# A minibinder at the surface of an AraC effector-binding domain

The target is an AraC effector-binding domain-containing protein from Bacteroidota. Its site spans helices, strands and loops, mixing aromatic and aliphatic side chains with polar and charged ones. The binder has 66 residues and lays its second helix across this surface, supported by two other helices and a loop.

Target sequence: MNANIEIKEIPTLELAFITQIGHEGLGNAYAKLIQWAAPKGLLKEDSKMATIYHDSFKITDPDKVRMSACLILNEKTEVSGEIGLTTIEKGKFIVGHFEIGIHEFEKSWTGLFIWMNENGYKKAERNPFEIYHNNFNEHPEKIAIVDFYIPIE

Starting binder sequence: MRRREDVTDEDLEEAVREIMEAAEGMSPGVVARMFAMFFKRPLKTREEVLEALEEFLEEVREEKRR

Backbone model:
């Protein structure tokens, strides 16, 4: 597992989103987001998808964790229907940069929270999230280049 | 799914259903993240999206066979 962990001030992000309960609905949420985004010209090689987690991983059944499928917006964009508009407010985060296999996400999140606790940081009452940086068509072994964000006090 | 000259929203929804059916038994988190990461490319028309979904279906089938 390769990780680079830093403390960073992250600027405000604007996102189009759909919220789903549990990982089983997240794929459908992304599919809907993609269908909405395509005719607007929002799908590009440098487009960034993100998943925001709305419930604690420690006390919530994985099948009941509320999650938002998101597309980070670089321009003012109108939304409608099931697609909402939200922001991730500027703030201080533990940022873990991971280059991991598609099956290593849970292990990597666990490791990042352990790192947080071992280094004396406290999670703020804000949502953790992940941002995907690569396209799987460009990685035959399906190595994800992903940043995990834990908001801290 | 066979491509048509006039791709509709129903065609796209059917392609997604076929993908989710093919993904049965796979980790939902893996499937969701594959969706998030496979579509980071210039896609605009329904035809382009459908072609990408058909390619993704094959990726899901290949991943399931591993």
């Amino acid at each position: 597992m390769n990780a680079n962990i830093e403390i960073k001030e992250i600027p405000t992000l604007e996102l189009a989103f759909i919220t789903q309960i549990g990982h089983e609905g997240l794929g459908n949420a992304y599919a809907k987001l993609i269908q909405w985004a395509a005719p607007k010209g929002l799908l590009k090689e440098d487009s960034k998808m993100a998943t925001i987690y709305h419930d604690s991983f420690k006390i919530t059944d994985p099948d009941k964790v509320r999650m938002s499928a998101c597309l980070i917006l670089n321009e003012k964009t109108e939304v409608s229907g099931e697609i909402g508009l939200t922001t991730i407010e500027k703030g201080k985060f533990i940022v873990g940069h991971f280059e991991i296999g598609i099956h290593e996400f849970e292990k990597s999140w666990t490791g990042l929270f352990i790192w947080m606790n071992e280094n004396g940081y406290k999670k703020a009452e804000r949502n953790p999230f992940e941002i995907y940086h690569n396209n799987f068509n460009e990685h035959p072994e399906k190595i994800a280049i992903v940043d995990f964000y834990i908001p801290i006090e | 799914m066979r491509r048509r000259e006039d791709v509709t929203d129903e065609d796209l929804e059917e392609a997604v259903r076929e993908i989710m059916e093919a993904a049965e038994g796979m980790s939902p988190g893996v499937v969701a993240r594959m969706f998030a990461m496979f579509f980071k490319r210039p896609l605009k028309t329904r035809e382009e999206v459908l072609e990408a979904l058909e390619e993704f279906l094959e990726e899901v089938r290949e991943e399931k066979r591993r």

All structures and outcomes here are model predictions, so experiments might show different effects on binding. Each candidate is made from, and compared with, the parent sequence, meaning the best design so far.

## The central helix and the loop after it

The first candidate carries Met37→Asn. The binder's methionine rests against target Tyr132, Phe136 and Ala144, and its backbone hydrogen-bonds to that of Phe136. The modelled interface deteriorates sharply, and no reliable bound arrangement emerges. A short, polar amide probably cannot fill this largely hydrophobic space.

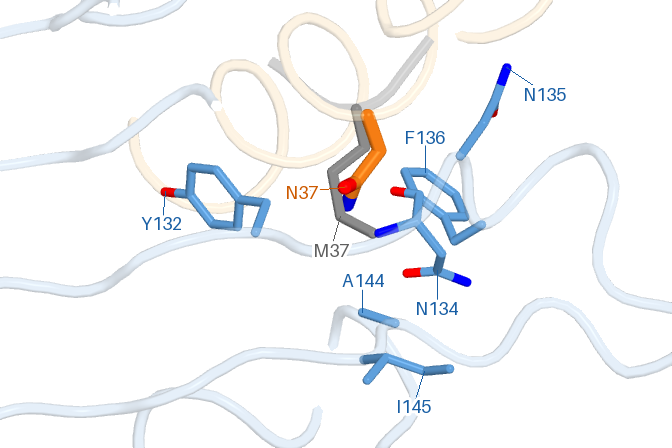
Met37→Asn near target Tyr132, Phe136 and Ala144, with the old side chain gray, the new one orange and target residues blue. These views use one predicted model apiece and draw its polar contacts as dashes; the text counts only contacts that most of the models share.

Ala32→Lys replaces a methyl group lying against target Leu26. Here the modelled interface deteriorates. Lysine keeps that contact, reaches target Met67 and hydrogen-bonds to Tyr53, but binder Met37 and Lys40 each lose a backbone hydrogen bond. Accommodating a long, charged chain may displace the helix.

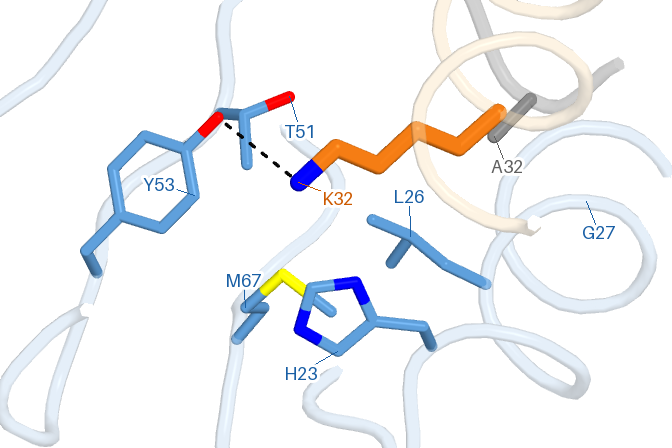
Ala32→Lys beside target Leu26, Tyr53 and Met67.

At the start of the helix, Pro28→Phe changes a residue that touches target His23. The result is a deterioration in the modelled interface. Phenylalanine still meets His23, so the contacts offer no explanation, though its bulk may be awkward here.

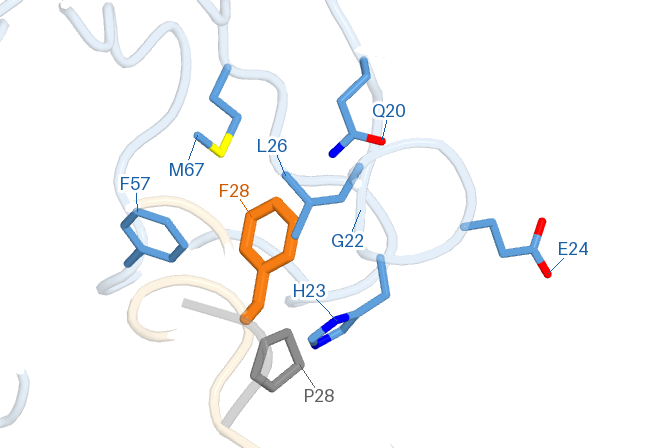
Pro28→Phe near target His23 and Glu24.

In the binder's loop, Pro42→Gly replaces a residue that only grazes target Leu43, Lys44 and Glu45. The modelled interface deteriorates severely, leaving the binder without a dependable placement. Proline restricts the backbone while glycine frees it, so the proline may hold neighboring binder Lys40 and Arg41 in position for their hydrogen bonds to the target backbone.

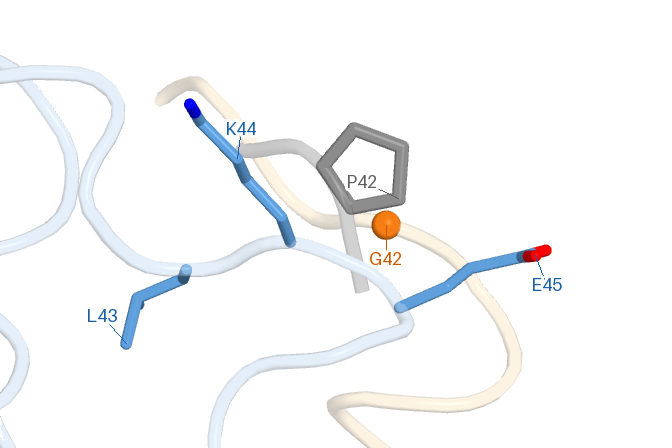
Pro42→Gly opposite target Leu43, Lys44 and Glu45.

Arg33→Lys alters a residue with several partners on the target: a hydrogen bond to Tyr53, a salt bridge with Glu130, and packing against Phe105 and Tyr132. The modelled interface deteriorates. Lysine retains all these contacts, so the difference may lie in their geometry. Arginine's flat guanidinium group can donate hydrogen bonds in more directions and lies well against aromatic rings.

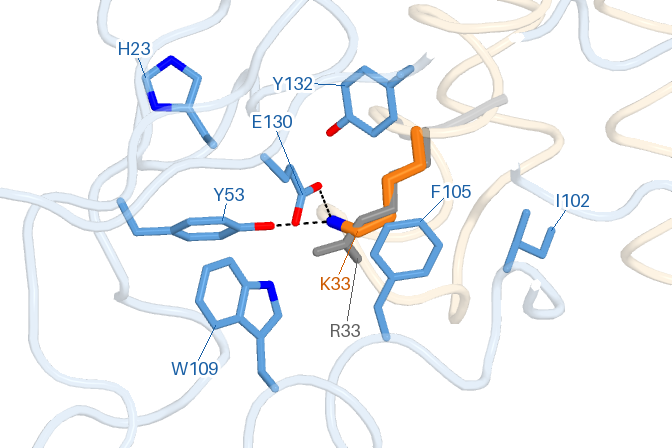
Arg33→Lys among target Tyr53, Phe105, Glu130 and Tyr132.

Next comes Phe38→Gln, where the binder's ring leans on target Asn137. This candidate's modelled interface deteriorates. The new residue hydrogen-bonds through its backbone to target Asn135, but binder Met37 and Lys40 lose backbone hydrogen bonds, and Ala36 leaves target Met49. The ring may help seat this end of the helix.

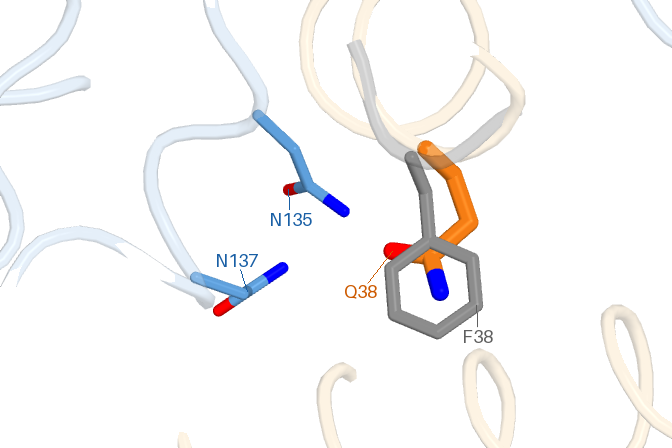
Phe38→Gln near target Asn135 and Asn137.

Arg33→Ile puts a branched hydrocarbon in place of the arginine that links target Tyr53 and Glu130. With it, the modelled interface deteriorates. Isoleucine contacts target Ile102 and Phe105 but makes neither the hydrogen bond nor the salt bridge, and hydrophobic packing apparently does not compensate.

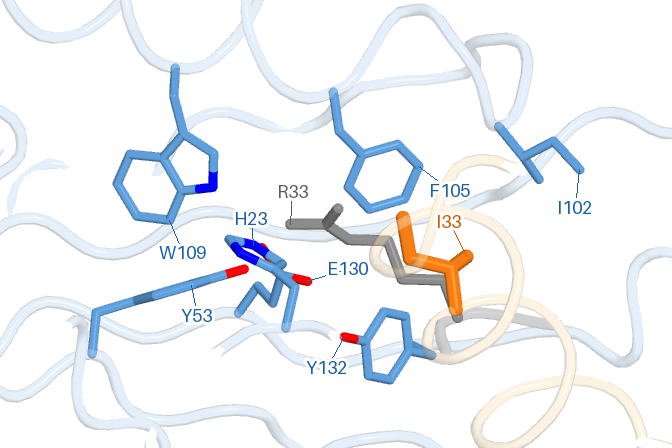
Arg33→Ile with target Tyr53, Ile102, Phe105 and Glu130.

## The target's helical face and aromatic cluster

Phe35→Met replaces a ring set against target Gly27, Tyr30 and Ala31. The modelled interface improves, and this candidate becomes the parent sequence. Methionine touches Tyr30, Ala31 and Ile34, while binder Met20 gains contact with target Gly27 and Asn28. A flexible chain may let the first helix settle closer. Binder Met37 and Lys40 lose backbone hydrogen bonds here too, so those losses alone do not decide an outcome.

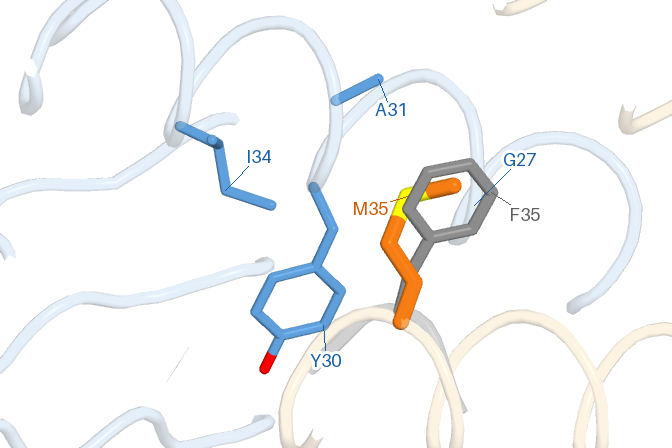
Phe35→Met against target Gly27, Tyr30, Ala31 and Ile34.

Met37→Tyr changes the residue now nestled among target Tyr132, Asn134, Phe136 and Ala144. A large deterioration of the modelled interface follows. Tyrosine keeps Tyr132 and Ala144, adds Ile102 and hydrogen-bonds to the backbone of Ile145, but it loses Phe136, as does binder Met34. Taken with the asparagine result, this suggests a space suited to a flexible, nonpolar chain of methionine's size.

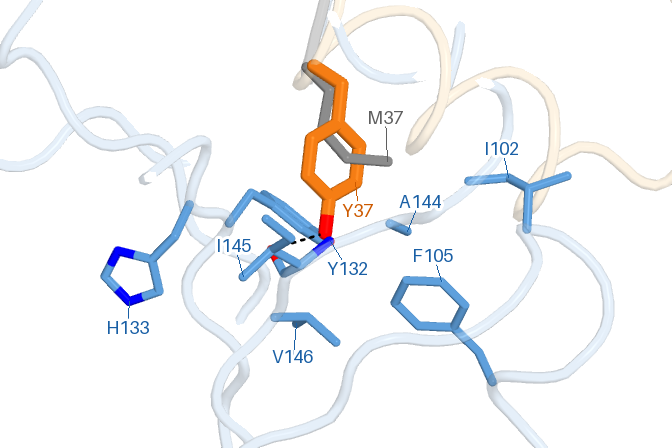
Met37→Tyr among target Ile102, Tyr132, Ala144 and Ile145.

With Arg33→Met, an uncharged chain replaces the arginine held by target Tyr53, Glu130, Phe105 and Tyr132. The modelled interface deteriorates markedly. Methionine preserves the packing on Phe105 and Tyr132 but neither polar interaction. The variants here together suggest that both arginine's charge and its shape matter.

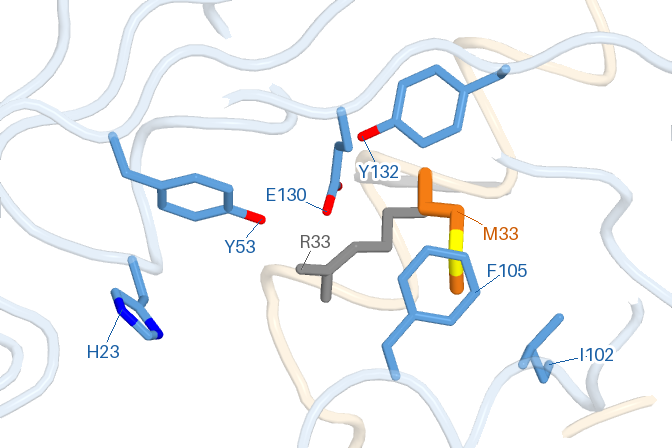
Arg33→Met beside target Tyr53, Phe105, Glu130 and Tyr132.

## Around the target's His23 and Ala31

Pro28→Ala trims a residue that now contacts target His23 and Glu24. The modelled interface is essentially unchanged, and the parent sequence keeps proline. Alanine touches only His23. Since phenylalanine fared worse, compactness may matter more here than proline's ring.

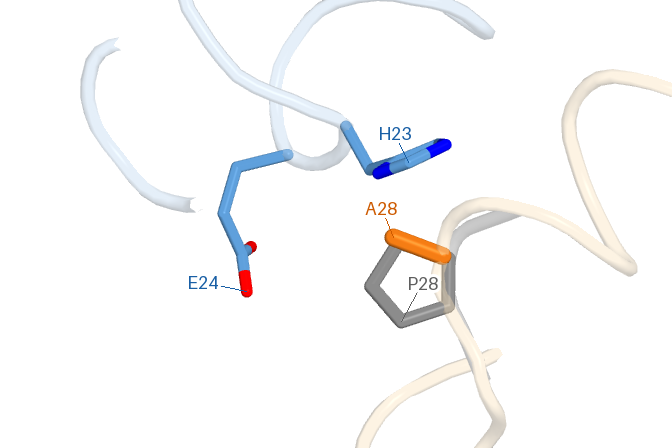
Pro28→Ala next to target His23 and Glu24.

In the binder's third helix, Leu53→Phe replaces a residue with no consistent target contact. This substitution improves the modelled interface and joins Met35 in the parent sequence. The ring reaches target Ala31 and Gln35, probably covering surface that leucine is too short to bury.

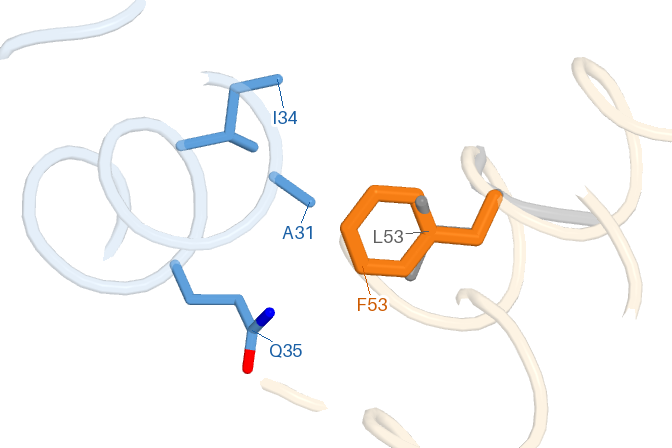
Leu53→Phe facing target Ala31, Ile34 and Gln35.

Ala32→Gly removes the methyl group that meets target Leu26. The modelled interface holds about steady, and alanine stays. Glycine merely brushes target Leu26, Gly27 and Tyr30. Alongside the lysine result, this suggests that staying small matters more than the methyl's contact.

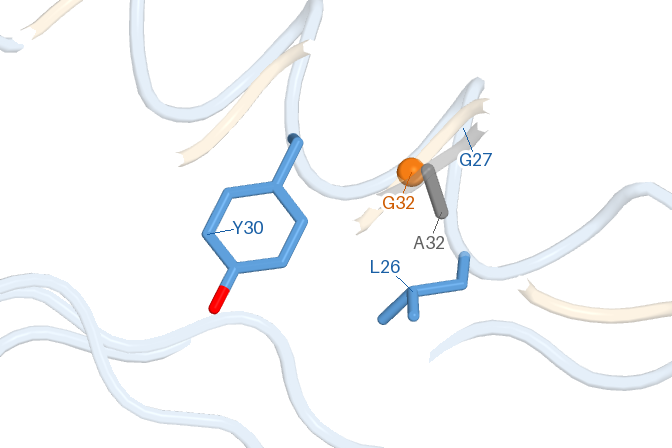
Ala32→Gly near target Leu26, Gly27 and Tyr30.

Gly29→Leu adds a side chain where the binder makes no lasting contact with the target. The modelled interface improves, making this candidate the new parent sequence. Leucine packs against target His23 and Met67, plausibly filling an empty space. It also favors helical structure more than glycine does.

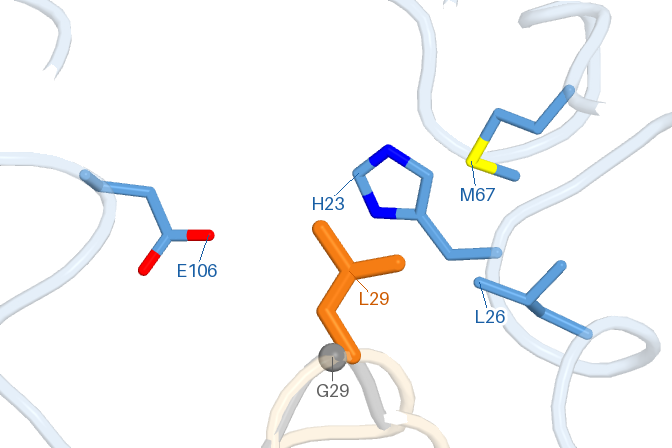
Gly29→Leu beside target His23, Leu26 and Met67.

In the binder's first helix, Val16→Ile enlarges a residue touching target Ala31. Little changes in the modelled interface, so valine is retained. Isoleucine makes the same contact, and its extra carbon appears to find no new partner.

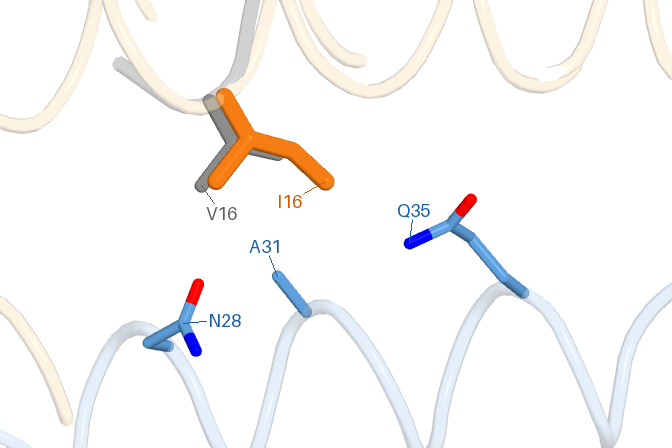
Val16→Ile near target Asn28, Ala31 and Gln35.

Met35→Phe restores the original ring, now alongside binder Leu29 and Phe53, in place of the methionine touching target Tyr30, Ala31 and Ile34. The modelled interface stays about level, and methionine remains. The ring regains target Gly27 and binder Met20 loses its target contacts, while binder Phe53 picks up Ile34. That compensation may explain why methionine's earlier advantage fades: a substitution's value can depend on its neighbors.

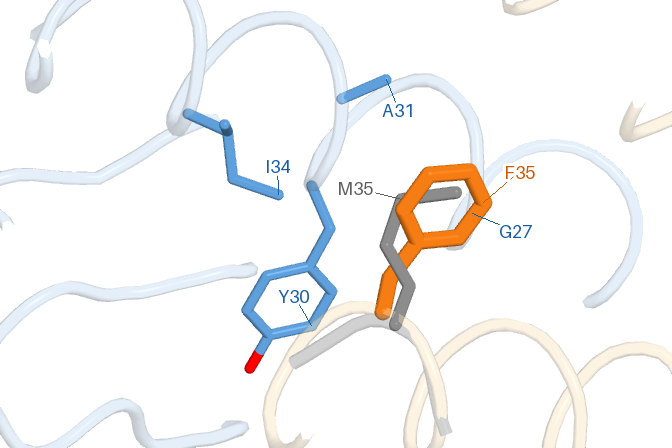
Met35→Phe against target Gly27, Tyr30, Ala31 and Ile34.

## What the target asks of a binder

The best design overall carries Gly29→Leu + Phe35→Met + Leu53→Phe. Its modelled interface is confidently predicted and improves greatly on the starting one.

Final binder sequence: MRRREDVTDEDLEEAVREIMEAAEGMSPLVVARMMAMFFKRPLKTREEVLEAFEEFLEEVREEKRR

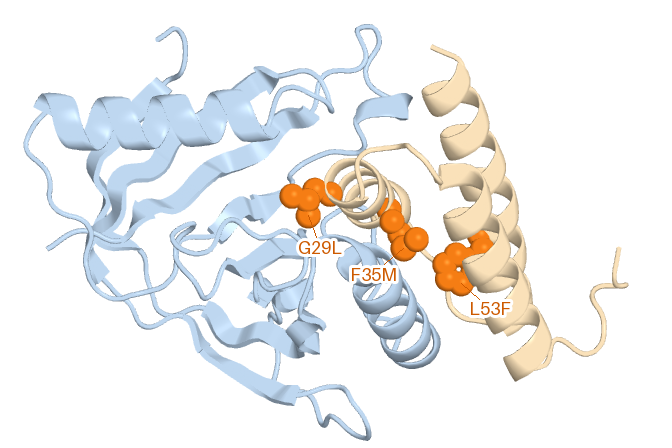
The final complex, with the target pale blue, the binder pale orange and the side chains that differ from the start as orange spheres.

The predictions favor a central helix anchored by binder Arg33 and Met37. Arginine suits the aromatic, acidic spot around target Tyr53, Phe105, Tyr132 and Glu130, and in the final design it also pairs with Glu106. Methionine suits the space between target Tyr132, Phe136 and Ala144.

Around these anchors, the predictions favor hydrophobic coverage: binder Leu29 against target His23 and Met67, Phe53 against Ala31 and Gln35, and methionine or, in the final setting, phenylalanine at binder position 35. Binder positions 28 and 32 do best small, position 16 accepts valine or isoleucine, and Phe38 and Pro42 are worth keeping.

The predictions argue against replacing either anchor, even arginine with lysine, and against bulk at 28, a long charged chain at 32, glutamine at 38 or a flexible glycine at 42.